# Minibinder design against a four-helix bundle protein from Mucilaginibacter

Target, the Mucilaginibacter four-helix bundle protein: MTFTDLDAWKEARALVKIVYLCIERFPKEEVYGLQSQIKRAAISIPSNIAEGCGRNQPKDMMRFYYIARGSAYELETQLYLSLDLNFIDETELKLMLEKLKKIRILLAGLITYQNNQLNK

Starting binder: SESAFRAQIVSLMRLLLDELRGNPRYDDLRRAIREFIAAAEAGRDPSGFIDRVMAELDDLDDDDDEDEDGDNRDWARNMLEVVRRIIRRRARR

Modelled complex:
Amino acid sequence: MTFTDLDAWKEARALVKIVYLCIERFPKEEVYGLQSQIKRAAISIPSNIAEGCGRNQPKDMMRFYYIARGSAYELETQLYLSLDLNFIDETELKLMLEKLKKIRILLAGLITYQNNQLNK
Amino acid sequence: SESAFRAQIVSLMRLLLDELRGNPRYDDLRRAIREFIAAAEAGRDPSGFIDRVMAELDDLDDDDDEDEDGDNRDWARNMLEVVRRIIRRRARR
């Protein structure tokens, strides 16, 4: 089994596709601003899940899963800001927030599993 | 470009198709999504096909007595609404 079999990674990969589509029409002034930050945060989620899977020790793995979780919160904040600025609408926000909710639940499961391995 | 646009729409519909995998409740919806994908890959106008997919979703909502908070169904509706808006916006240009 590899990281591409993890539901958390699969959902995060799907989220990146959705995010890129939803922010495609941001004002050009945001190419190096909010749009760039959203892309970075979105990509960071599956990247850190994959990196965690590449580690051997539960503590190392959890460190990267925590980073992925932090990126998920950063992205969520940026999406709310995008709504406030009228760069996205509520339908787009709800679509991405529901994926983020699913990712957070799956990340919590990964973290809990590795934490249990520390106690063995 | 028109080719890149179609590829993006197909990619989103494949994501939705995969999300609905394994639940026979979605059999008719998945069939409609597959027809959309085939039509889009053949270069056909997606406008009529998206409406057919939305109709299958609406049938599910009318018959839906699932006790979950509606996460999958609501998410599918939101995804399809975004896709439909993109298709309609492109068609006006």

All structures and outcomes here are computed predictions, and no binding was measured.

## Variant 1

What happens with alanine in place of both Met79 and Glu81 in the binder's fourth helix?

Result: The pair is disfavored by the calculation and dropped. Met79 lay against target Ile18 and Leu95, and Glu81 grazed target Thr91; now the binder cannot be placed reliably. Lost hydrophobic contact is a plausible cause, but neither mutation is isolated.

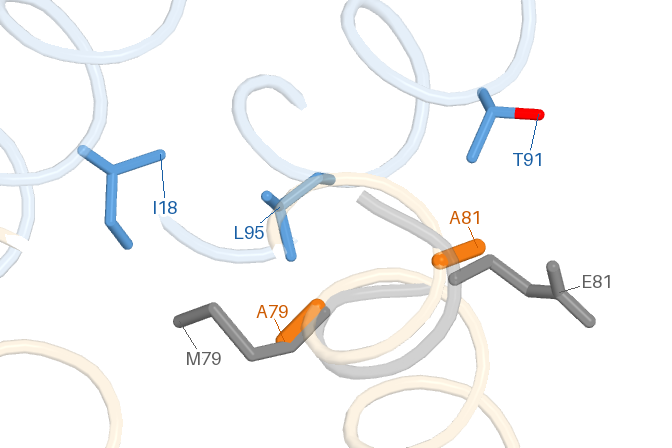
Alanine at binder positions 79 and 81 near target Ile18, Thr91 and Leu95, with old side chains gray, new ones orange and target residues blue. Dashes in these pictures mark polar contacts in a single prediction; the description keeps to bonds found in a majority of the models.

## Variant 2

How does methionine fare in place of Ile86, in the same helix?

Result: The calculation favors it, and it becomes the template, the design on which further mutations are made. Ile86 touched target Leu21, whereas methionine has no stable partner, and binder Leu15 loses target Lys17. These contacts do not explain the gain.

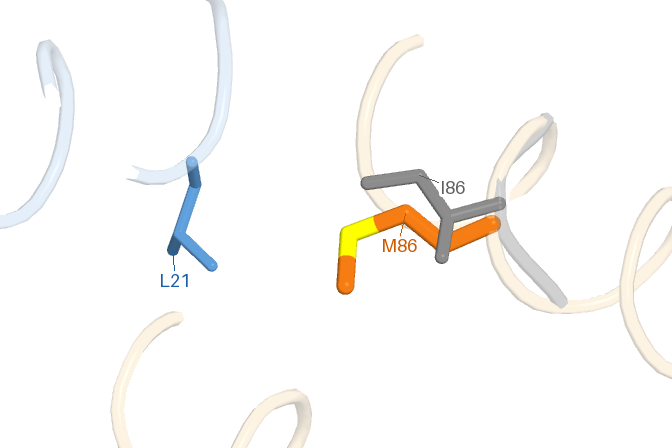
Methionine in place of binder Ile86, with target Leu21.

## Variant 3

What does arginine do in place of Asn78, also in helix 4?

Result: The calculation is indifferent, so the template stands. Arginine keeps asparagine's contacts with target Thr91 and Leu95 and adds Lys94, but forms no salt bridge.

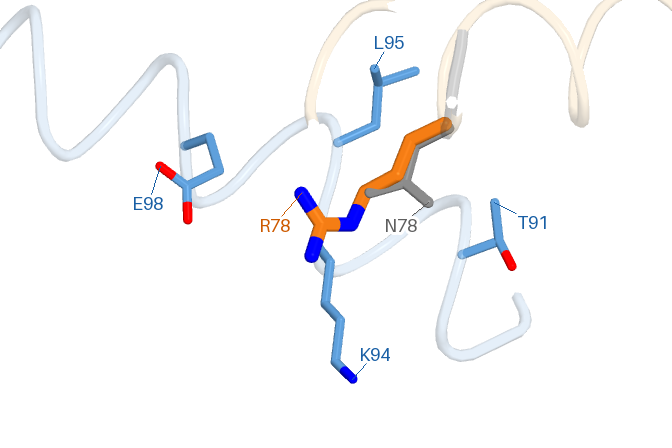
Arginine at binder position 78, with target Thr91, Lys94, Leu95 and Glu98.

## Variant 4

What follows from tryptophan in place of Gln8 and Asn78, tyrosine in place of Glu19, and isoleucine in place of Trp75?

Result: The set is strongly disfavored and discarded. In the template, Gln8 meets target Leu21, Glu19 pairs with target Lys99 and Lys102, and Trp75 and Asn78 cover target Leu95. The variant has no dependable docking position, and no single mutation can be blamed.

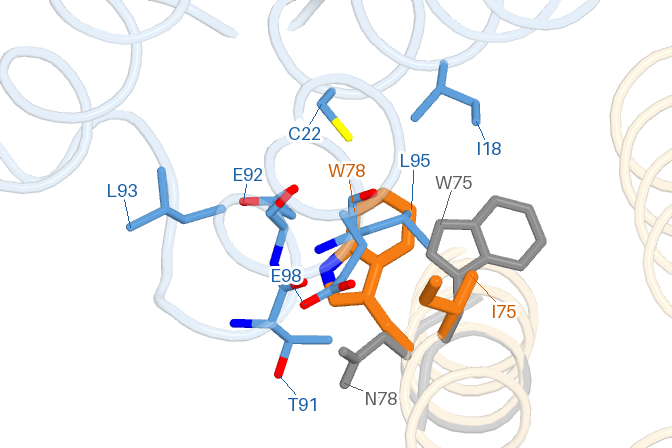
Binder Trp78 and Ile75 laid onto the earlier design's pose, near target Ile18, Thr91, Leu95 and Glu98.

## Variant 5

How does asparagine compare in place of Arg85, in helix 4?

Result: Favored by the calculation, it joins the template. Arginine formed salt bridges with target Asp89 and Glu92, while asparagine only brushes Asp89. However, binder Gln8 gains a hydrogen bond to target Glu24, and binder Leu15 reaches target Lys17 and Ile18. The shorter side chain may let helix 1 settle more snugly.

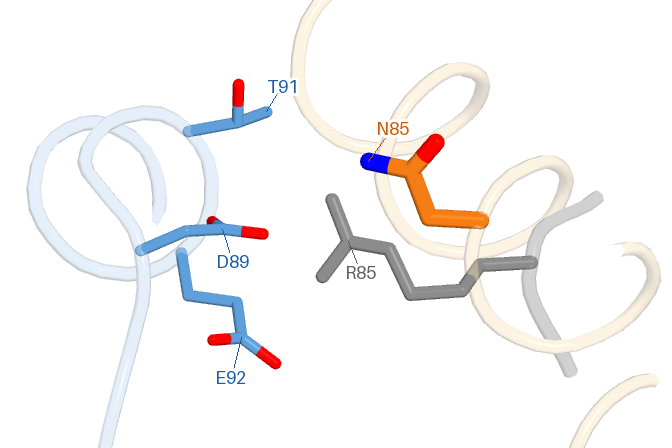
Asparagine at binder position 85, with target Asp89, Thr91 and Glu92.

## Variant 6

What about phenylalanine in place of Trp75, with leucine in place of Asn78?

Result: The calculation favors the pair, and both are kept. Phenylalanine retains target Leu95 and Lys99, giving up Ile18, Glu98 and a hydrogen bond to the Leu95 backbone. Leucine adds target Lys94 to asparagine's Leu95 contact. Nonpolar groups plausibly suit this leucine flanked by lysine stems, though the credit cannot be divided.

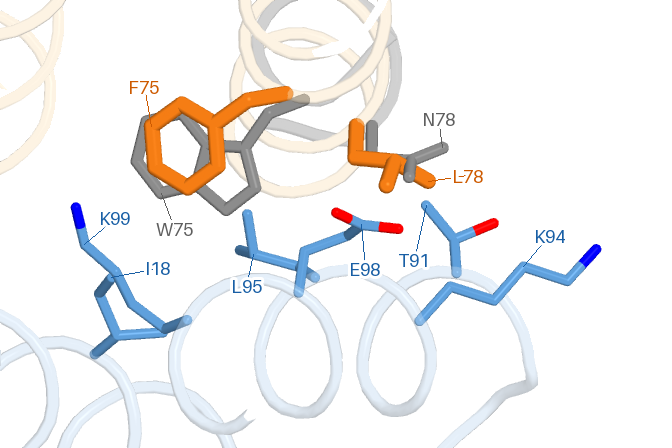
Binder Phe75 and Leu78, with target Ile18, Lys94, Leu95 and Lys99.

## Variant 7

What is the effect of phenylalanine in place of Arg89, late in helix 4?

Result: It is strongly disfavored and left out. Arginine rested against target Arg25 despite their like charges and formed a salt bridge with target Glu92. Phenylalanine holds no lasting contact, suggesting that the bridge outweighs the repulsion.

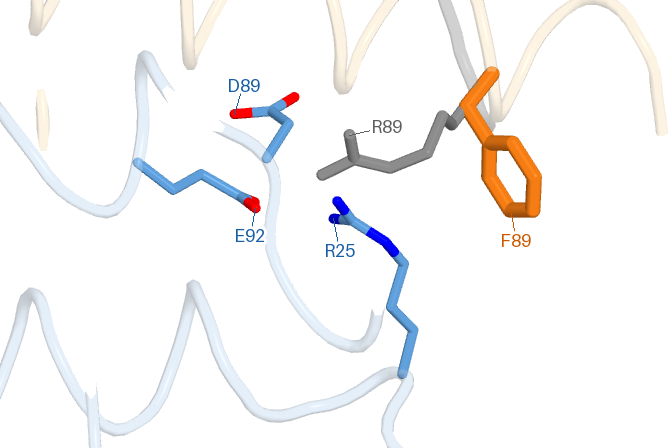
Phenylalanine at binder position 89, with target Arg25, Asp89 and Glu92.

## Variant 8

What if arginine returns in place of Asn85?

Result: The calculation strongly disfavors the reversal, so asparagine stays. Where asparagine skimmed target Asp89, arginine makes a salt bridge, plus a hydrogen bond to target Thr91. But binder Arg89 loses its bridge to target Glu92, which may be the more valuable pairing.

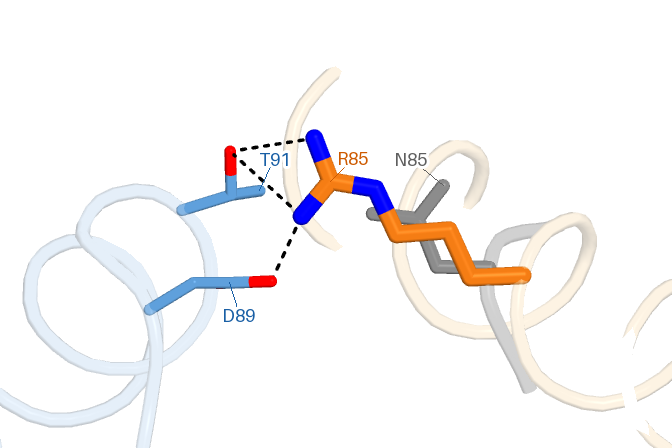
Arginine restored at binder position 85, with target Asp89 and Thr91.

## Variant 9

How does the binder fare with phenylalanine in place of Leu12, in helix 1, and serine in place of Val82, in helix 4?

Result: This combination is strongly disfavored and set aside. Phenylalanine keeps leucine's partners, target Ile18 and Leu21. Serine only skims target Thr91, Glu92 and Leu95, where valine sat firmly, and binder Met79 loses target Ile18. Looser packing may be responsible, though the larger ring could also contribute.

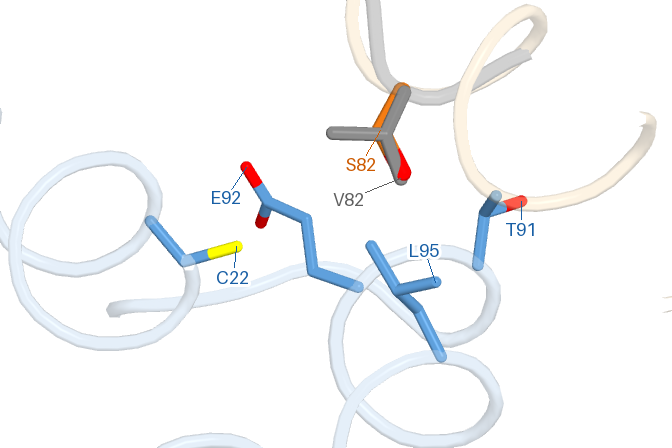
Serine at binder position 82, with target Cys22, Thr91, Glu92 and Leu95.

## Variant 10

What comes of arginine in place of Glu81?

Result: The charge reversal is strongly disfavored, and glutamate remains. Both side chains merely graze target Thr91. Binder Gln8 even gains a hydrogen bond to the backbone of target Leu21, and binder Ser11 gains contact with that leucine. The contacts leave the decline unexplained.

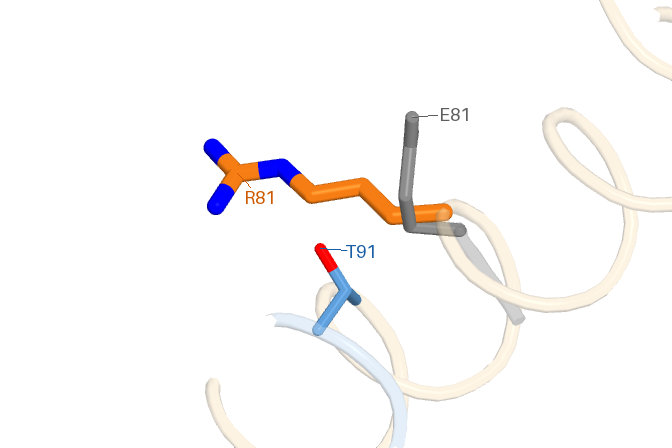
Arginine at binder position 81, with target Thr91.

## Variant 11

What happens with asparagine in place of Phe75 and isoleucine in place of Leu78?

Result: The calculation strongly disfavors the pair, and neither is kept. Isoleucine preserves contact with target Lys94 and Leu95, but asparagine loses the ring's hold on target Leu95 and Lys99. Binder Leu15 also leaves target Ala14. The missing ring is the likelier cause, although it is not tested alone.

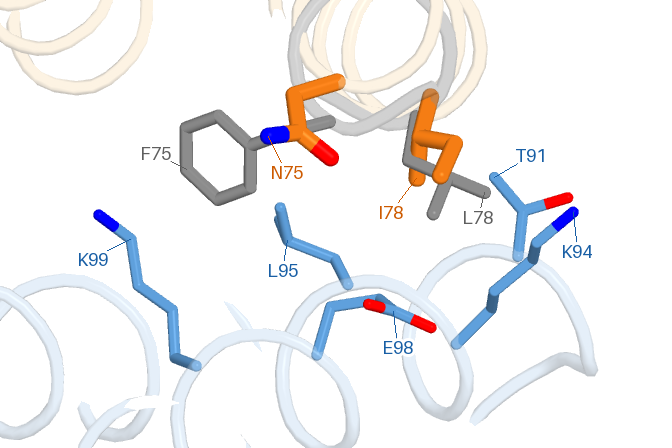
Binder Asn75 and Ile78, with target Lys94, Leu95, Glu98 and Lys99.

## Variant 12

How does leucine perform in place of Met79?

Result: It is neither favored nor disfavored, and methionine stays. Leucine keeps target Leu95 but no longer reaches Ile18. Apparently another nonpolar side chain of similar size can serve here.

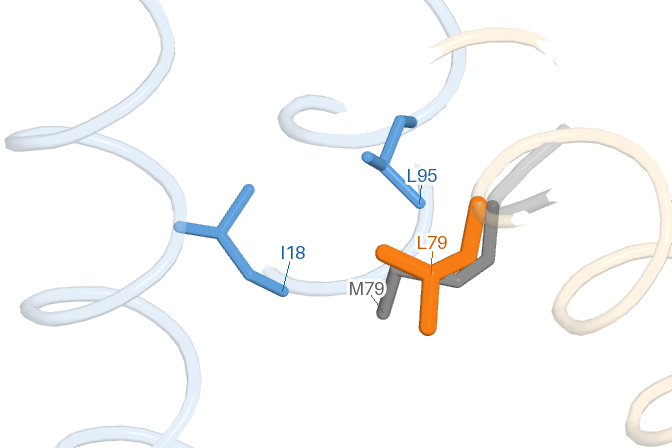
Leucine at binder position 79, with target Ile18 and Leu95.

## Variant 13

What follows from tryptophan in place of Leu15, histidine in place of Asn85, and tyrosine in place of both Glu19 and Arg89?

Result: Strongly disfavored by the calculation, the set is dropped. No reliable complex emerges. Leu15 had nestled against target Ala14, Lys17 and Ile18, Asn85 had brushed target Asp89, and Glu19 and Arg89 had supplied salt bridges. Added bulk, lost charges or both could be responsible.

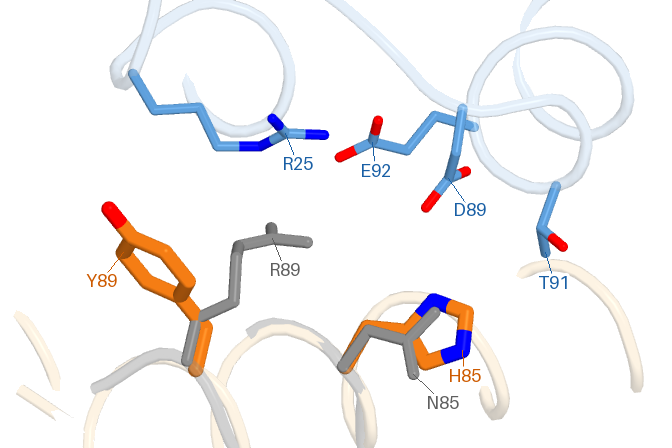
Binder Tyr89 and His85 laid onto the earlier design's pose, near target Arg25, Asp89, Thr91 and Glu92.

## Variant 14

What does leucine do in place of Glu19, in helix 1?

Result: The calculation disfavors it, so Glu19 is retained. Glutamate bridged target Lys99 and Lys102 while lying near the like charge of target Glu11. Leucine finds no consistent partner, and binder Met79 loses target Leu95. The bridges seem worth the nearby repulsion.

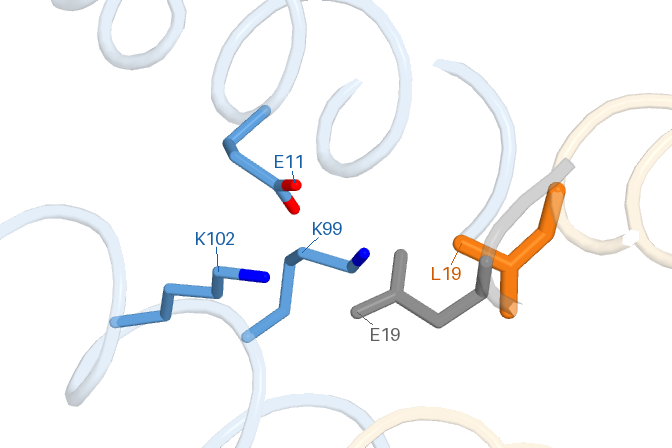
Leucine at binder position 19, with target Glu11, Lys99 and Lys102.

## Variant 15

How does arginine fare in place of Gln8, early in helix 1?

Result: This mutation is favored and enters the template. Like glutamine, arginine touches target Leu21, and it also lies along target Glu24, forming a salt bridge. A long stem with a positive tip appears to suit these neighboring nonpolar and acidic residues.

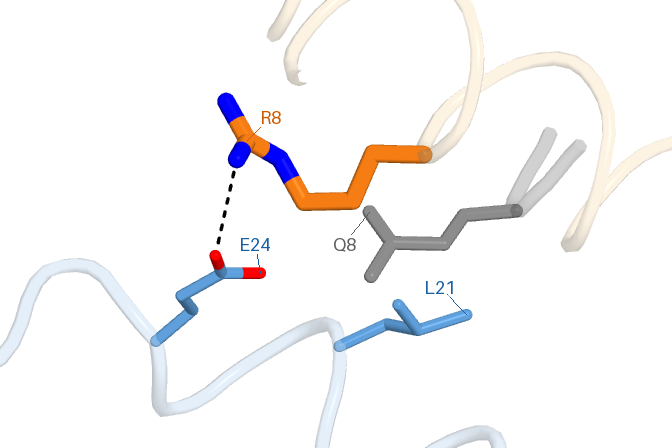
Arginine at binder position 8, with target Leu21 and Glu24.

## Variant 16

What is the effect of alanine in place of Asp59, in helix 3?

Result: The calculation shows no real preference, leaving the template unchanged. Neither residue makes sustained contact with the target, which fits the neutral outcome.

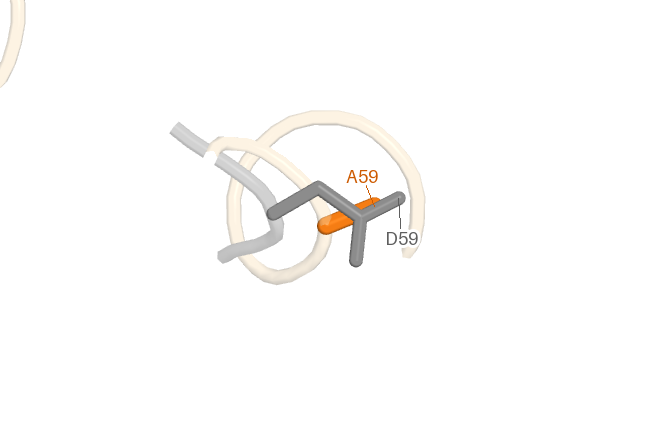
Alanine at binder position 59, with no target residue close enough to be drawn.

## Variant 17

What about arginine in place of Ala4, threonine in place of Ser11, and valine in place of both Leu15 and Leu60?

Result: Together they are favored, and all are carried forward. In helix 1, threonine contacts target Lys17 and Leu21, where serine only grazed Leu21. Val15 keeps target Lys17 and Ile18 but gives up Ala14. Position 4 and loop position 60 lack stable target contacts before and after. Threonine's extra methyl may improve the fit, but its contribution is not isolated.

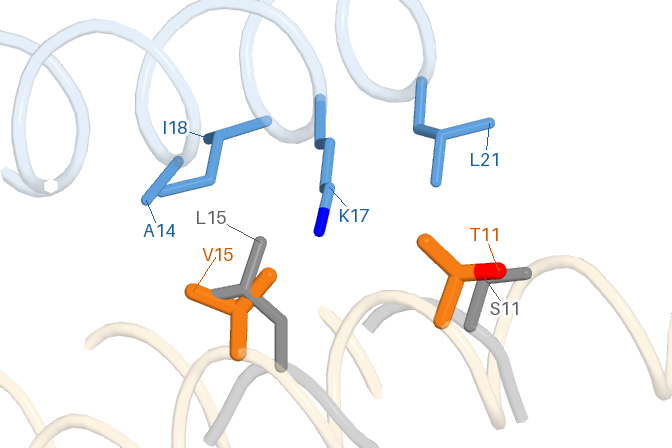
Binder Val15 and Thr11, with target Ala14, Lys17, Ile18 and Leu21.

## Variant 18

How does methionine compare in place of Leu78?

Result: It is disfavored by the calculation, and leucine stays. Methionine keeps target Lys94 and Leu95 and adds Glu98, so lost contacts do not account for the outcome.

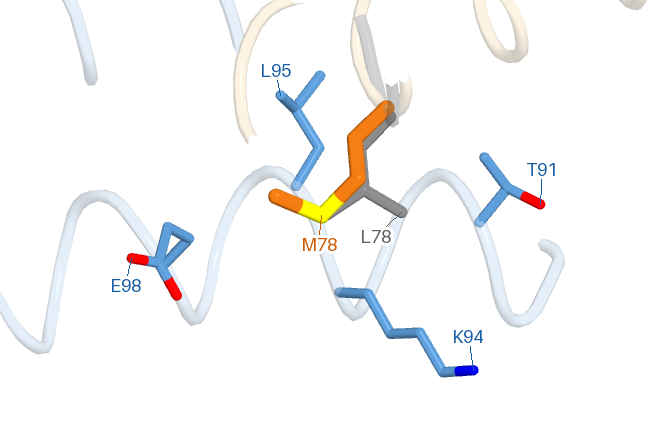
Methionine at binder position 78, with target Thr91, Lys94, Leu95 and Glu98.

## What this target wants from a binder

The best design overall is variant 17, strongly favored over the starting binder and with a confidently predicted interface.

Final binder: SESRFRARIVTLMRVLLDELRGNPRYDDLRRAIREFIAAAEAGRDPSGFIDRVMAELDDVDDDDDEDEDGDNRDFARLMLEVVRNMIRRRARR

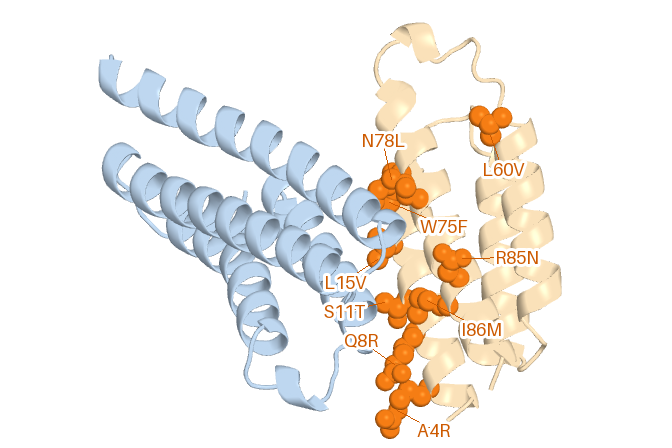
The final complex, with the target pale blue, the binder pale orange and side chains that differ from the start as orange spheres.

The predictions favor nonpolar cover for target Ile18, Leu21 and Leu95, supplied by binder helices 1 and 4. Thr11, Leu12 and Val15 form a compact surface on helix 1. Helix 4 contributes an aromatic ring at 75, leucine at 78, methionine or leucine at 79, and valine at 82. Much of this evidence comes from combined mutations.

Around that core, the predictions favor complementary charges: binder Arg8 for target Glu24, binder Glu19 for target Lys99 and Lys102, and binder Arg89 for target Glu92. They also prefer asparagine at 85, methionine at 86 and glutamate at 81, although these make little or no direct contact.

They argue against arginine at 81 or 85, methionine at 78, and uncharged replacements for Glu19 or Arg89. Combinations that put small polar residues at 75 or 82, or add several bulky rings, are also disfavored. An extra contact, even a salt bridge, does not by itself improve predicted binding.